Interviewer: Let's open on an arginine. It sits on a helix of the target, a YCII-related domain-containing protein from the fungus Trametes, and the starting minibinder meets it with two acidic side chains. The sequences come first.
Target (possibly one domain of the protein): MSASAPTLNYYHVYAQDLPDAQRAKHTEAHMAQNTPLIQSGVIKFGGGLLRPESNSSDLDARQSIVGSFIIVQAESIEAVWEILHKEIFYVSGEVWDREKVFVAPVYVPFKEARFE
Starting binder, our first template: SKESSEQFMKTLAQLLKALTKSKDAEEYDKTVDQIQDLLKARGVSKKVQDFVKSRLKKGKDSKEAAVEAALDALAVVAREQGVSSAFFFALLFL

This is the structural model for those sequences.
Amino acid sequence: MSASAPTLNYYHVYAQDLPDAQRAKHTEAHMAQNTPLIQSGVIKFGGGLLRPESNSSDLDARQSIVGSFIIVQAESIEAVWEILHKEIFYVSGEVWDREKVFVAPVYVPFKEARFE
Amino acid sequence: SKESSEQFMKTLAQLLKALTKSKDAEEYDKTVDQIQDLLKARGVSKKVQDFVKSRLKKGKDSKEAAVEAALDALAVVAREQGVSSAFFFALLFL
Repeated sequence: MSASAPTLNYYHVYAQDLPDAQRAKHTEAHMAQNTPLIQSGVIKFGGGLLRPESNSSDLDARQSIVGSFIIVQAESIEAVWEILHKEIFYVSGEVWDREKVFVAPVYVPFKEARFE
Repeated sequence: SKESSEQFMKTLAQLLKALTKSKDAEEYDKTVDQIQDLLKARGVSKKVQDFVKSRLKKGKDSKEAAVEAALDALAVVAREQGVSSAFFFALLFL
């Protein structure tokens, strides 16, 4: 790495679950891998994508998760894929459908987003 | 207060983590009772108390089930307590 700090950009990751996704089997490893990324600020935000008929306000909403999204701050789209290629939900082949993981750079018009 | 809510959530997270490490069903159930006492003493809504009790009871069959139940409980209570997402994620290390 050179002496200067790299420019960082924002990326959206969308991942669709397999029909028979084994989330519970991999949840602990997933959390262990992602917690330091969240604390360091590499992962800025994220959540579970819900079945269309479910509401985020439902008490049991987590039971309706059919995918994931995360907002990642990184140098490049390639750096985002380096993270994803280590992600247990991706690597295991048992949670995310590897053919339905999409990464795109995003424009963020506000310095910070909050759900209040 | 914000500090009061954060301490409450930390205590809850510690009990939920202990729940996932229960050695048998008796210890698991005792921890569920402790969690219920904590929620009641805090004044958590009856709706959330009932959801948490029901959800945690369904988590007894394996460590995987207990972890998922604990996360469901933590998320619902955190939402009601107005805890920010950054603090909520920090609790995952407990």

Designer: That arginine is the target's Arg62. The binder's Glu68 and Asp72, both on helix 4, form salt bridges with it. Nearby, the target offers a loop around Leu59 and a helical surface running from Arg23 to Gln39, with Glu28, Met31 and Thr35 along it. The structures and binding effects we discuss are all computed; they may be plausible, but none has been measured.

Interviewer: The first variant carries three substitutions in the binder: Arg55Tyr on helix 3, Glu68Arg on helix 4 and Phe93Val on helix 5. How does it compare with the template?

Designer: Predicted binding is far weaker, so the template stays. Originally, Glu68 packs against the target's Ala24 and Thr27, hydrogen-bonds to Thr27 and pairs with Arg62. Phe93 covers Thr35 and Gln39, while Arg55 only grazes Gln63. The variant has no reliable modelled pose, so its new contacts can't be read. A likely contributor is Arg68, which would set positive charge against Arg62, but the three changes can't be separated.

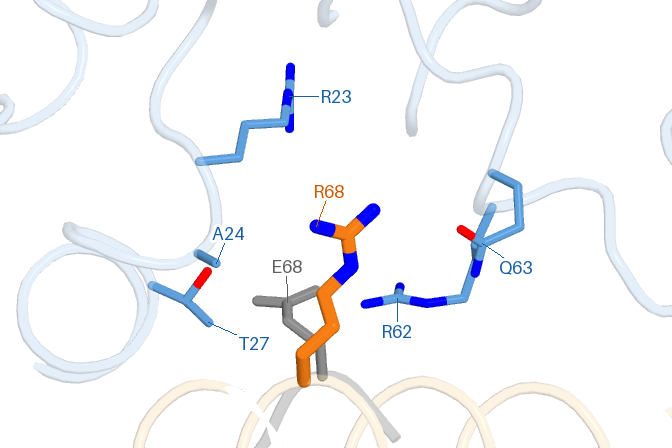
Glu68Arg in close-up, with the old side chain in gray, the new one in orange and the target's Arg23, Ala24, Thr27, Arg62 and Gln63 in blue. Here and below, any dashes link polar atoms that lie close in one sampled model; the text goes by what most predictions agree on, which may be fewer bonds.

Interviewer: Next is a single substitution at the binder's last residue, Leu94Gln. What does it do?

Designer: It is predicted to strengthen binding, plainly, and it becomes the template. Leu94 has no steady contact with the target, and Gln94 merely brushes Gln39. Around it, the binder's Ala90 gains packing on Thr35 and Phe93 reaches Glu28, while Phe89 gives up Ile38. A polar side chain may simply suit this exposed end better than a greasy one, though the contacts explain the gain only in part.

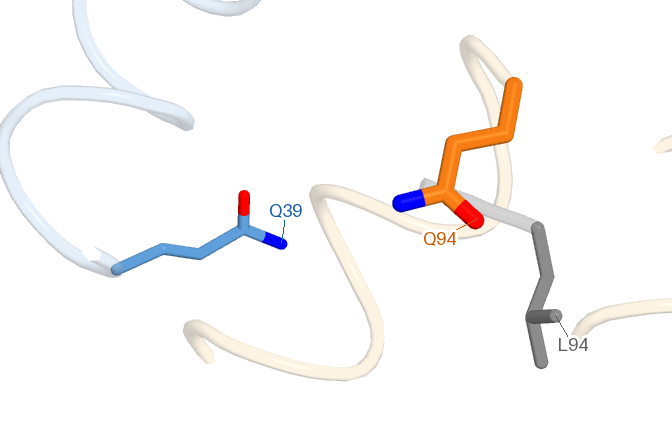
Leu94Gln near the target's Gln39, with the old binder laid onto the new pose.

Interviewer: With Gln94 in place, another variant combines Arg55Ser, Arg79His and Val83Asn. Position 79 is on helix 4, and 83 is in the loop after it. Help or hurt?

Designer: It is expected to hurt, and the template is kept. Arg79 packs on the target's Ser57, whereas His79 only skims Ser56. Ser55 loses a faint touch on Gln63, and position 83 has no steady contact either way. Val67 does pick up packing on Glu28. The shorter reach of histidine may matter, but the variant doesn't isolate it.

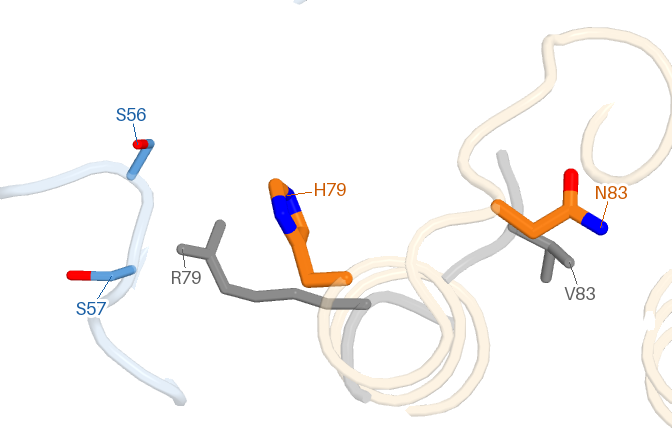
Arg79His and Val83Asn, with the target's Ser56 and Ser57.

Interviewer: Now two tyrosines and a serine: Phe51Tyr on helix 3, Leu71Tyr on helix 4 and Ala86Ser on helix 5. Where does that leave binding?

Designer: Predicted binding is weaker, so this one isn't carried forward. The listed contacts at the changed positions actually grow. Tyr51 keeps Phe51's packing on Leu59 and Asp60 and adds a hydrogen bond to Gln63. Tyr71 packs on Met31 as well as Arg62, and Ser86 lightly touches Ile38. Elsewhere, Val76 loses Leu59, Ala90 loses Thr35 and Phe93 loses Glu28. Perhaps the bulkier, more polar side chains disturb their neighbors, at a cost greater than the new contacts repay.

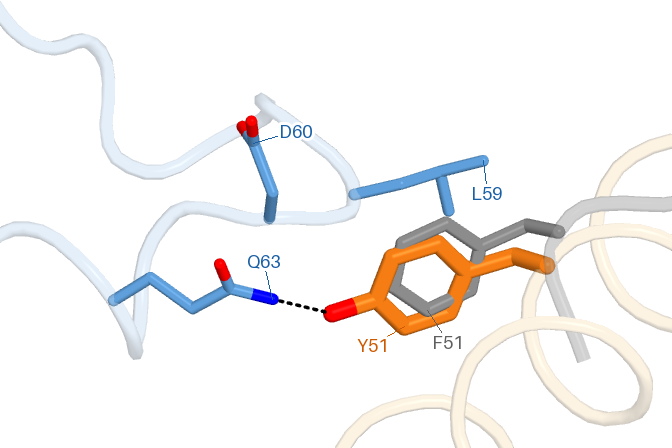
Phe51Tyr beside the target's Leu59, Asp60 and Gln63.

Interviewer: The same two positions change again, this time as Phe51Ile and Leu71Gln, together with Lys47His on helix 3. What is the prediction?

Designer: The set is predicted to destabilize the complex severely, and the template remains. In the template, Lys47 and Phe51 both pack on Leu59, Phe51 also covers Asp60, and Leu71 lies against Arg62. No trustworthy pose comes back for the variant. Losing the aromatic ring at 51 and the greasy side chain at 71 could each reduce nonpolar packing, but the blame can't be divided.

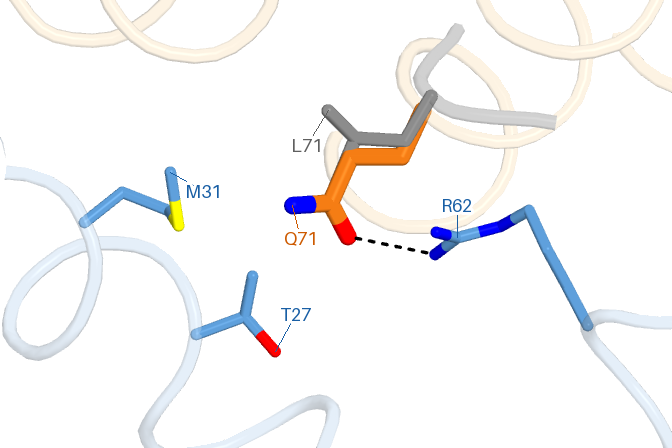
Leu71Gln, with the target's Thr27, Met31 and Arg62.

Interviewer: Glu68Lys, Val76Asn and Phe93Met come next, the first two on helix 4 and the last on helix 5. Does the complex tolerate them?

Designer: No, predicted binding is much weaker, and the variant is dropped. It removes Glu68's links to Thr27 and Arg62, Val76's packing on Leu59 and Phe93's packing on Glu28 and Met31. The model settles on no dependable arrangement to replace them. Lysine at 68 would again bring positive charge toward Arg62, a plausible part of the problem.

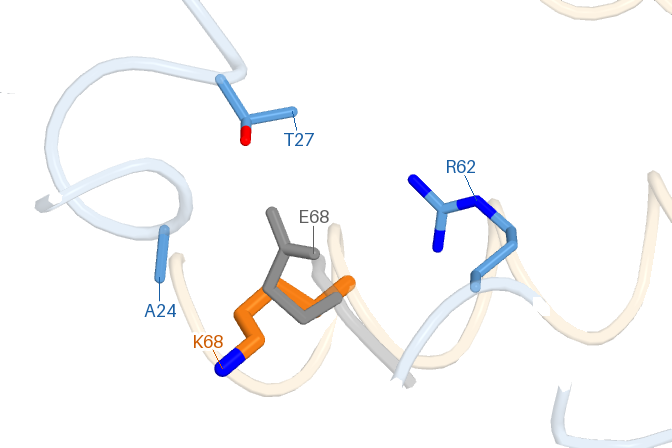
Glu68Lys, facing the target's Ala24, Thr27 and Arg62.

Interviewer: Then a single substitution on helix 5, Phe89Tyr. What does one added hydroxyl do?

Designer: It is predicted to weaken binding, so Phe89 stays. Phe89 only grazes Met31 and Arg62, while Tyr89 packs properly on Met31. That looks like a gain, so the contacts don't explain the result.

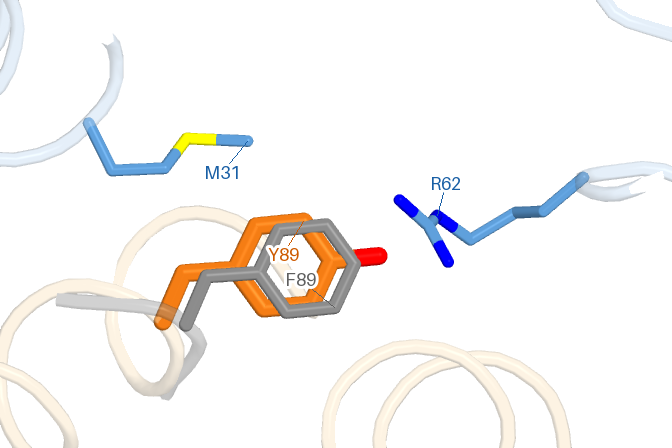
Phe89Tyr by the target's Met31 and Arg62.

Interviewer: And the same exchange four residues later, Phe93Tyr?

Designer: This, too, is expected to hurt, and the template is unchanged. Phe93 packs on Glu28 and Met31; Tyr93 keeps both and adds Thr27. Again, the listed contacts give no reason. The extra polarity may be unwelcome here, but that is a guess.

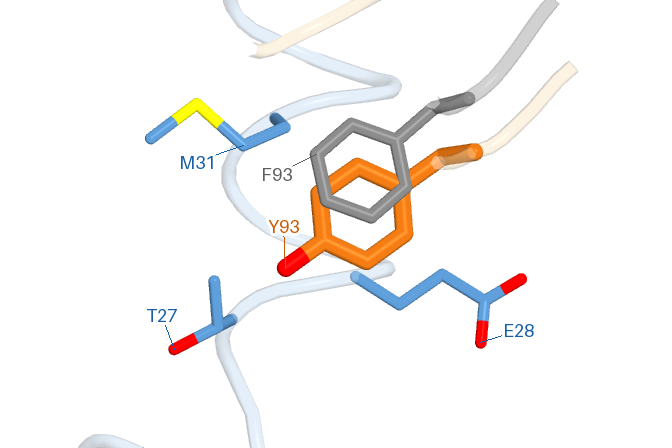
Phe93Tyr, with the target's Thr27, Glu28 and Met31.

Interviewer: Another variant combines Gln36Met on helix 2, Ala75Ile on helix 4 and Phe89Leu on helix 5. How does it fare?

Designer: It is predicted to stabilize the complex, a plain improvement, and all three substitutions enter the template. Leu89 packs on Met31, which Phe89 had only grazed. Ile75, like Ala75, just brushes Arg62, and position 36 has no steady contact before or after. Val67 gains Thr27 and Glu28, and Ala90 gains Gln39, while Arg79 loses Ser57. Better nonpolar packing against Met31 may help, but the credit belongs to the set.

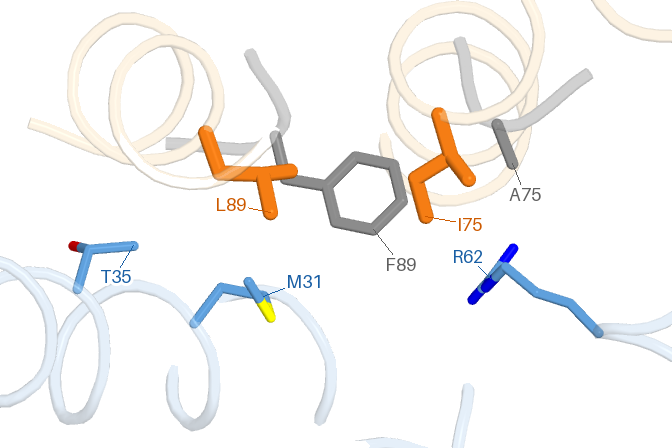
Phe89Leu and Ala75Ile, with the target's Met31, Thr35 and Arg62.

Interviewer: On that new template, the next variant makes Phe51Met, Asp72Trp and Ala90Ser. Position 72 holds one of the acids facing Arg62. What happens?

Designer: Predicted binding is far weaker, and the template holds. Trp72 loses Asp72's packing and salt bridge with Arg62, gaining only a side-chain hydrogen bond to the backbone of Leu59. Met51 still packs on Leu59 but gives up Asp60, and Ser90 keeps Gln39 but drops Thr35. Lys47 and Val76 also come away from Leu59, and Val67 from Thr27. The missing negative charge opposite Arg62 is a reasonable suspect, though not an isolated one.

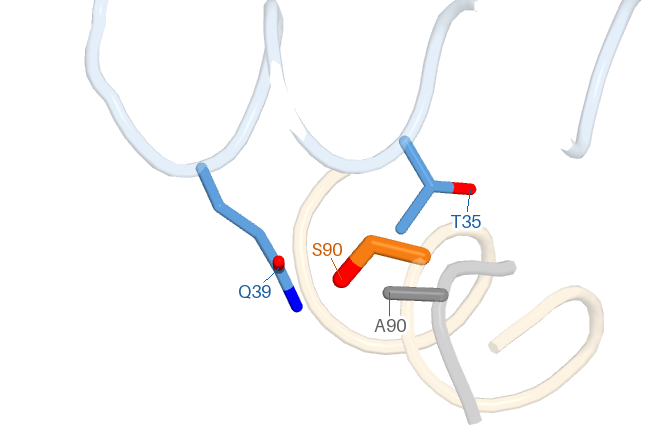
Ala90Ser, with the target's Thr35 and Gln39.

Interviewer: Ser4Glu, alone on helix 1, is next. Does it matter?

Designer: Predicted binding is essentially unchanged, so the template keeps Ser4. Neither side chain has a steady contact with the target, which fits the neutral result.

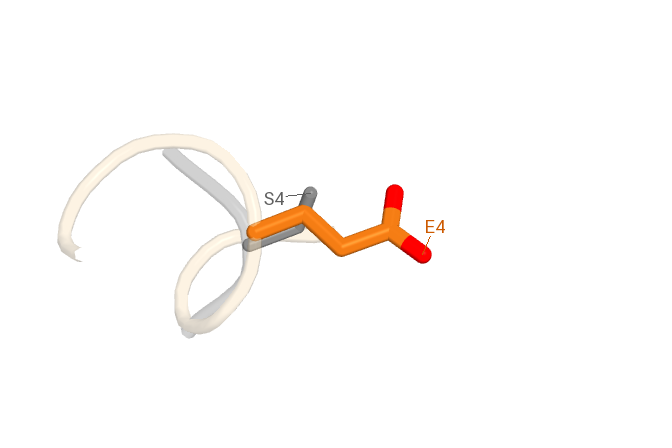
Ser4Glu on the binder's helix 1, with no target residue close enough to draw.

Interviewer: Now Phe51Ala, Lys63Thr and Asp72Lys together, on helices 3, 4 and 4. What is the effect?

Designer: The trio is predicted to weaken binding greatly and is discarded. The template has Phe51 on Leu59 and Asp60, Lys63 in a salt bridge with Glu28, and Asp72 in one with Arg62. No credible pose shows what replaces them. Charge offers a simple inference: Thr63 can't pair with Glu28, and Lys72 would repel Arg62.

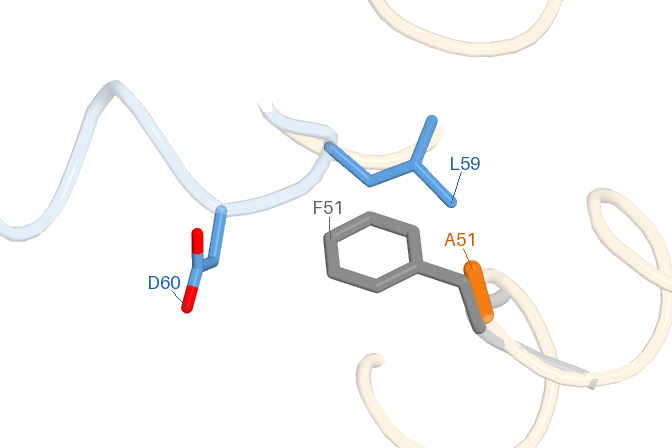
Phe51Ala near the target's Leu59 and Asp60, with the variant laid onto the template's pose.

Interviewer: Three more helix 4 substitutions follow: Lys63Glu, Glu68Asp and Ile75Lys. Does the binder cope?

Designer: It is expected to hurt badly, and the template stands. Glu63 now lies near the like-charged Glu28, and Lys75 near Arg62, as does the binder's own Arg55. Asp68 keeps its salt bridge and backbone hydrogen bond to Arg62, along with packing on Ala24, but loses Thr27. Val67, Val76 and Ala90 each lose a contact too. Repulsion between like charges is the likeliest shared reason.

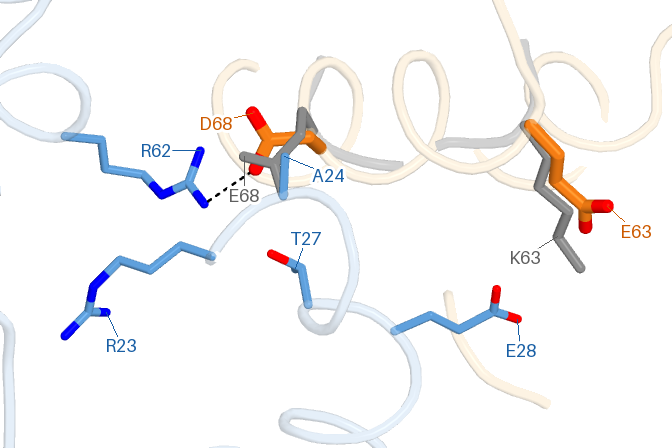
Glu68Asp and Lys63Glu, with the target's Arg23, Ala24, Thr27, Glu28 and Arg62.

Interviewer: Glu68Asp returns, now with Glu64Lys on helix 4 and Phe87Tyr on helix 5. Is the company any kinder?

Designer: Predicted binding is again far weaker, with nothing carried forward. Asp68 holds on to Arg62 but loses Ala24 and Thr27. Lys64 still packs on Lys25 and adds a side-chain hydrogen bond to its backbone, while Tyr87 loses a light touch on Gln39. Val67 leaves Thr27 and Ala90 leaves Thr35. Aspartate is shorter than glutamate, which may be why Thr27 is lost in both variants, but neither tests it alone.

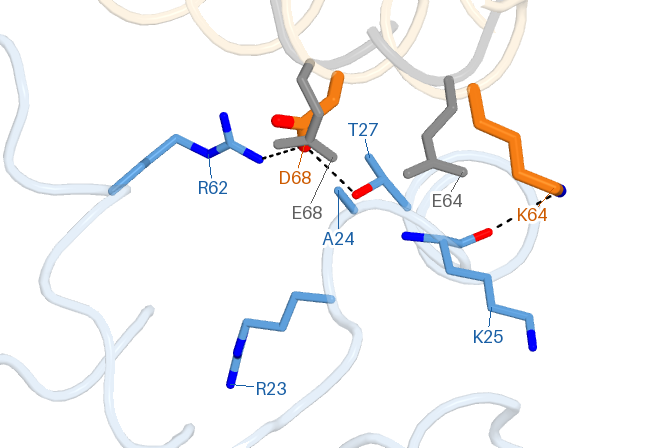
Glu68Asp and Glu64Lys, with the target's Arg23, Ala24, Lys25, Thr27 and Arg62.

Interviewer: Position 68 is then changed by itself, as Glu68Tyr. What does that show?

Designer: This single substitution is predicted to weaken binding greatly, so Glu68 remains. Tyr68 packs broadly, on Arg23, Ala24, Thr27 and Arg62, and its backbone hydrogen-bonds to Arg62. Yet the salt bridge and the hydrogen bond to Thr27 are gone, and Val67 loses Thr27. More packing apparently doesn't make up for the lost negative charge.

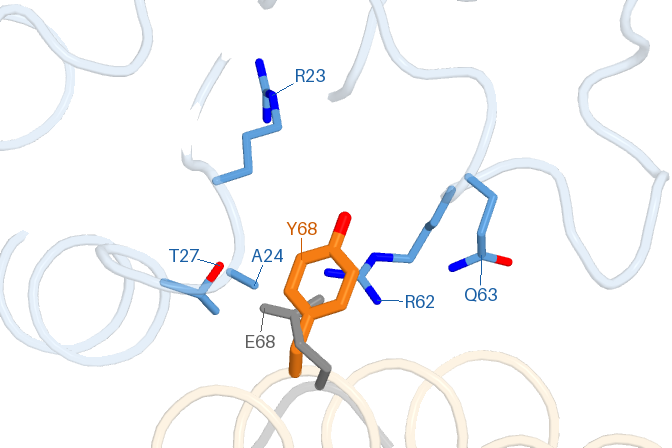
Glu68Tyr, surrounded by the target's Arg23, Ala24, Thr27, Arg62 and Gln63.

Interviewer: The next variant joins Asp72Gly and Phe93Leu with Gln94Leu, which restores the original leucine at the end of the chain. The verdict?

Designer: The complex is predicted to be strongly destabilized, and the template survives. Gly72 only brushes Arg62, with no salt bridge. Leu93 trades Glu28 and Met31 for Thr35, and Leu94 loses the hydrogen bond Gln94 makes to Thr35. Leu89 shifts from Met31 to Ile38, Lys63 loses Glu28 and Val67 loses Thr27. Glycine has no side chain to offer Arg62, which probably contributes, but all three changes remove something.

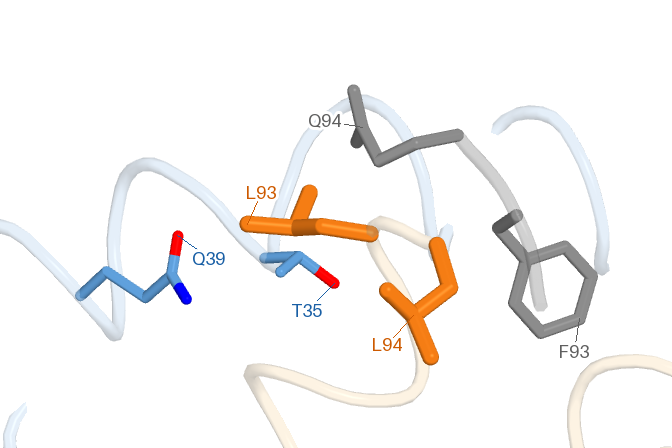
Phe93Leu and Gln94Leu, with the target's Thr35 and Gln39 and the old binder laid onto the new pose.

Interviewer: Asp72Thr, Val76Tyr and Phe93Tyr come together next. What is predicted?

Designer: Much weaker binding, and no change of template. Asp72's salt bridge with Arg62, Val76's packing on Leu59 and Phe93's packing on Glu28 and Met31 are all put at risk, and the variant yields no pose worth interpreting. Threonine carries no charge to pair with Arg62. Phe93Tyr alone was already unfavorable on an earlier template, but the larger drop here can't be assigned.

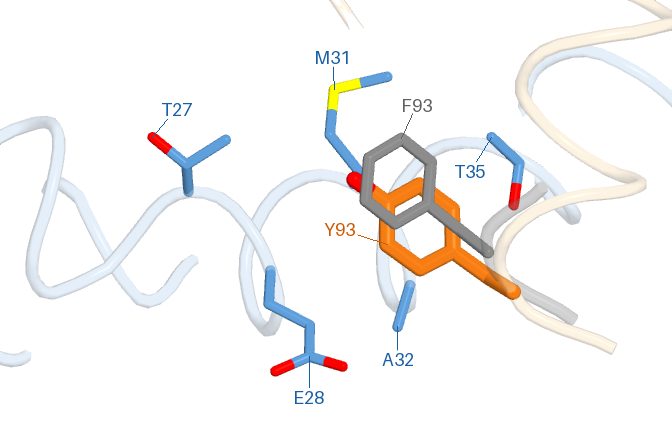
Phe93Tyr, with the variant laid onto the template's pose and the target's Thr27, Glu28, Met31, Ala32 and Thr35.

Interviewer: Ser4Glu reappears, now with Glu64Pro on helix 4 and Leu89Tyr on helix 5. Better or worse?

Designer: Predicted binding is plainly stronger, and the variant becomes the template. Tyr89 packs on Met31, Thr35 and Ile38, where Leu89 had only Met31. Pro64 merely grazes Ala24 and Lys25, and Glu4 still touches nothing. Leu71 gains Met31 and Gln94 packs on Thr35, although Val67 loses Thr27 and Ala90 loses Thr35 and Gln39. The wider reach of the aromatic ring may help, but positions 64 and 89 changed together.

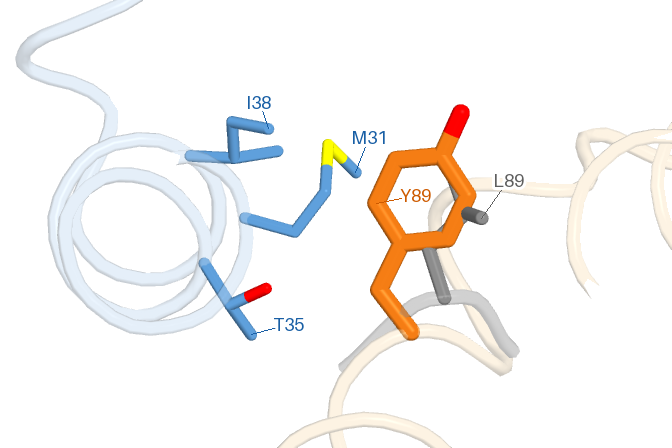
Leu89Tyr, with the target's Met31, Thr35 and Ile38.

Interviewer: So which design finishes as the overall best?

Designer: That last one, predicted to bind far more strongly than the starting design. It carries Ser4Glu, Gln36Met, Glu64Pro, Ala75Ile, Phe89Tyr and Leu94Gln.
Final binder: SKEESEQFMKTLAQLLKALTKSKDAEEYDKTVDQIMDLLKARGVSKKVQDFVKSRLKKGKDSKPAAVEAALDALIVVAREQGVSSAFFYALLFQ

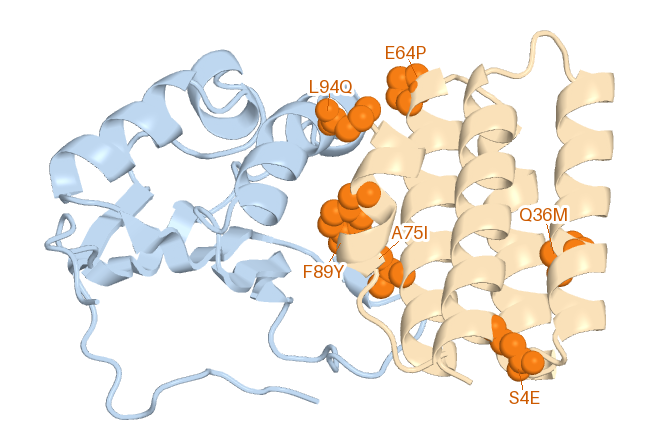
The whole final complex, with the target in pale blue, the binder in pale orange and the side chains that differ from the start shown as orange spheres.

Interviewer: What, then, does this target want from a binder?

Designer: Above all, the predictions favor negative charge opposite Arg62. Glu68 has the clearest support: tyrosine alone is costly there, and arginine, lysine and aspartate all appear in much weaker variants. Asp72 looks similar, since tryptophan, lysine, threonine and glycine all coincide with large losses, though never alone. Lys63 suits Glu28, and an acid there should be avoided.

Around Leu59, they favor keeping Phe51 and Val76, with Lys47 alongside. Every variant that alters these is weaker, but always in company. Leu71, against Met31 and Arg62, carries the same caveat, as does Arg79 by the Ser56 loop.

Near Met31 and Thr35, Phe93 is best left alone: even tyrosine is unfavorable. Position 89 depends on context, because tyrosine hurts on one template and belongs to a winning set on another. At 94, polar glutamine is preferred to leucine. Finally, extra contacts are no guarantee, as several variants gain packing and still lose predicted binding.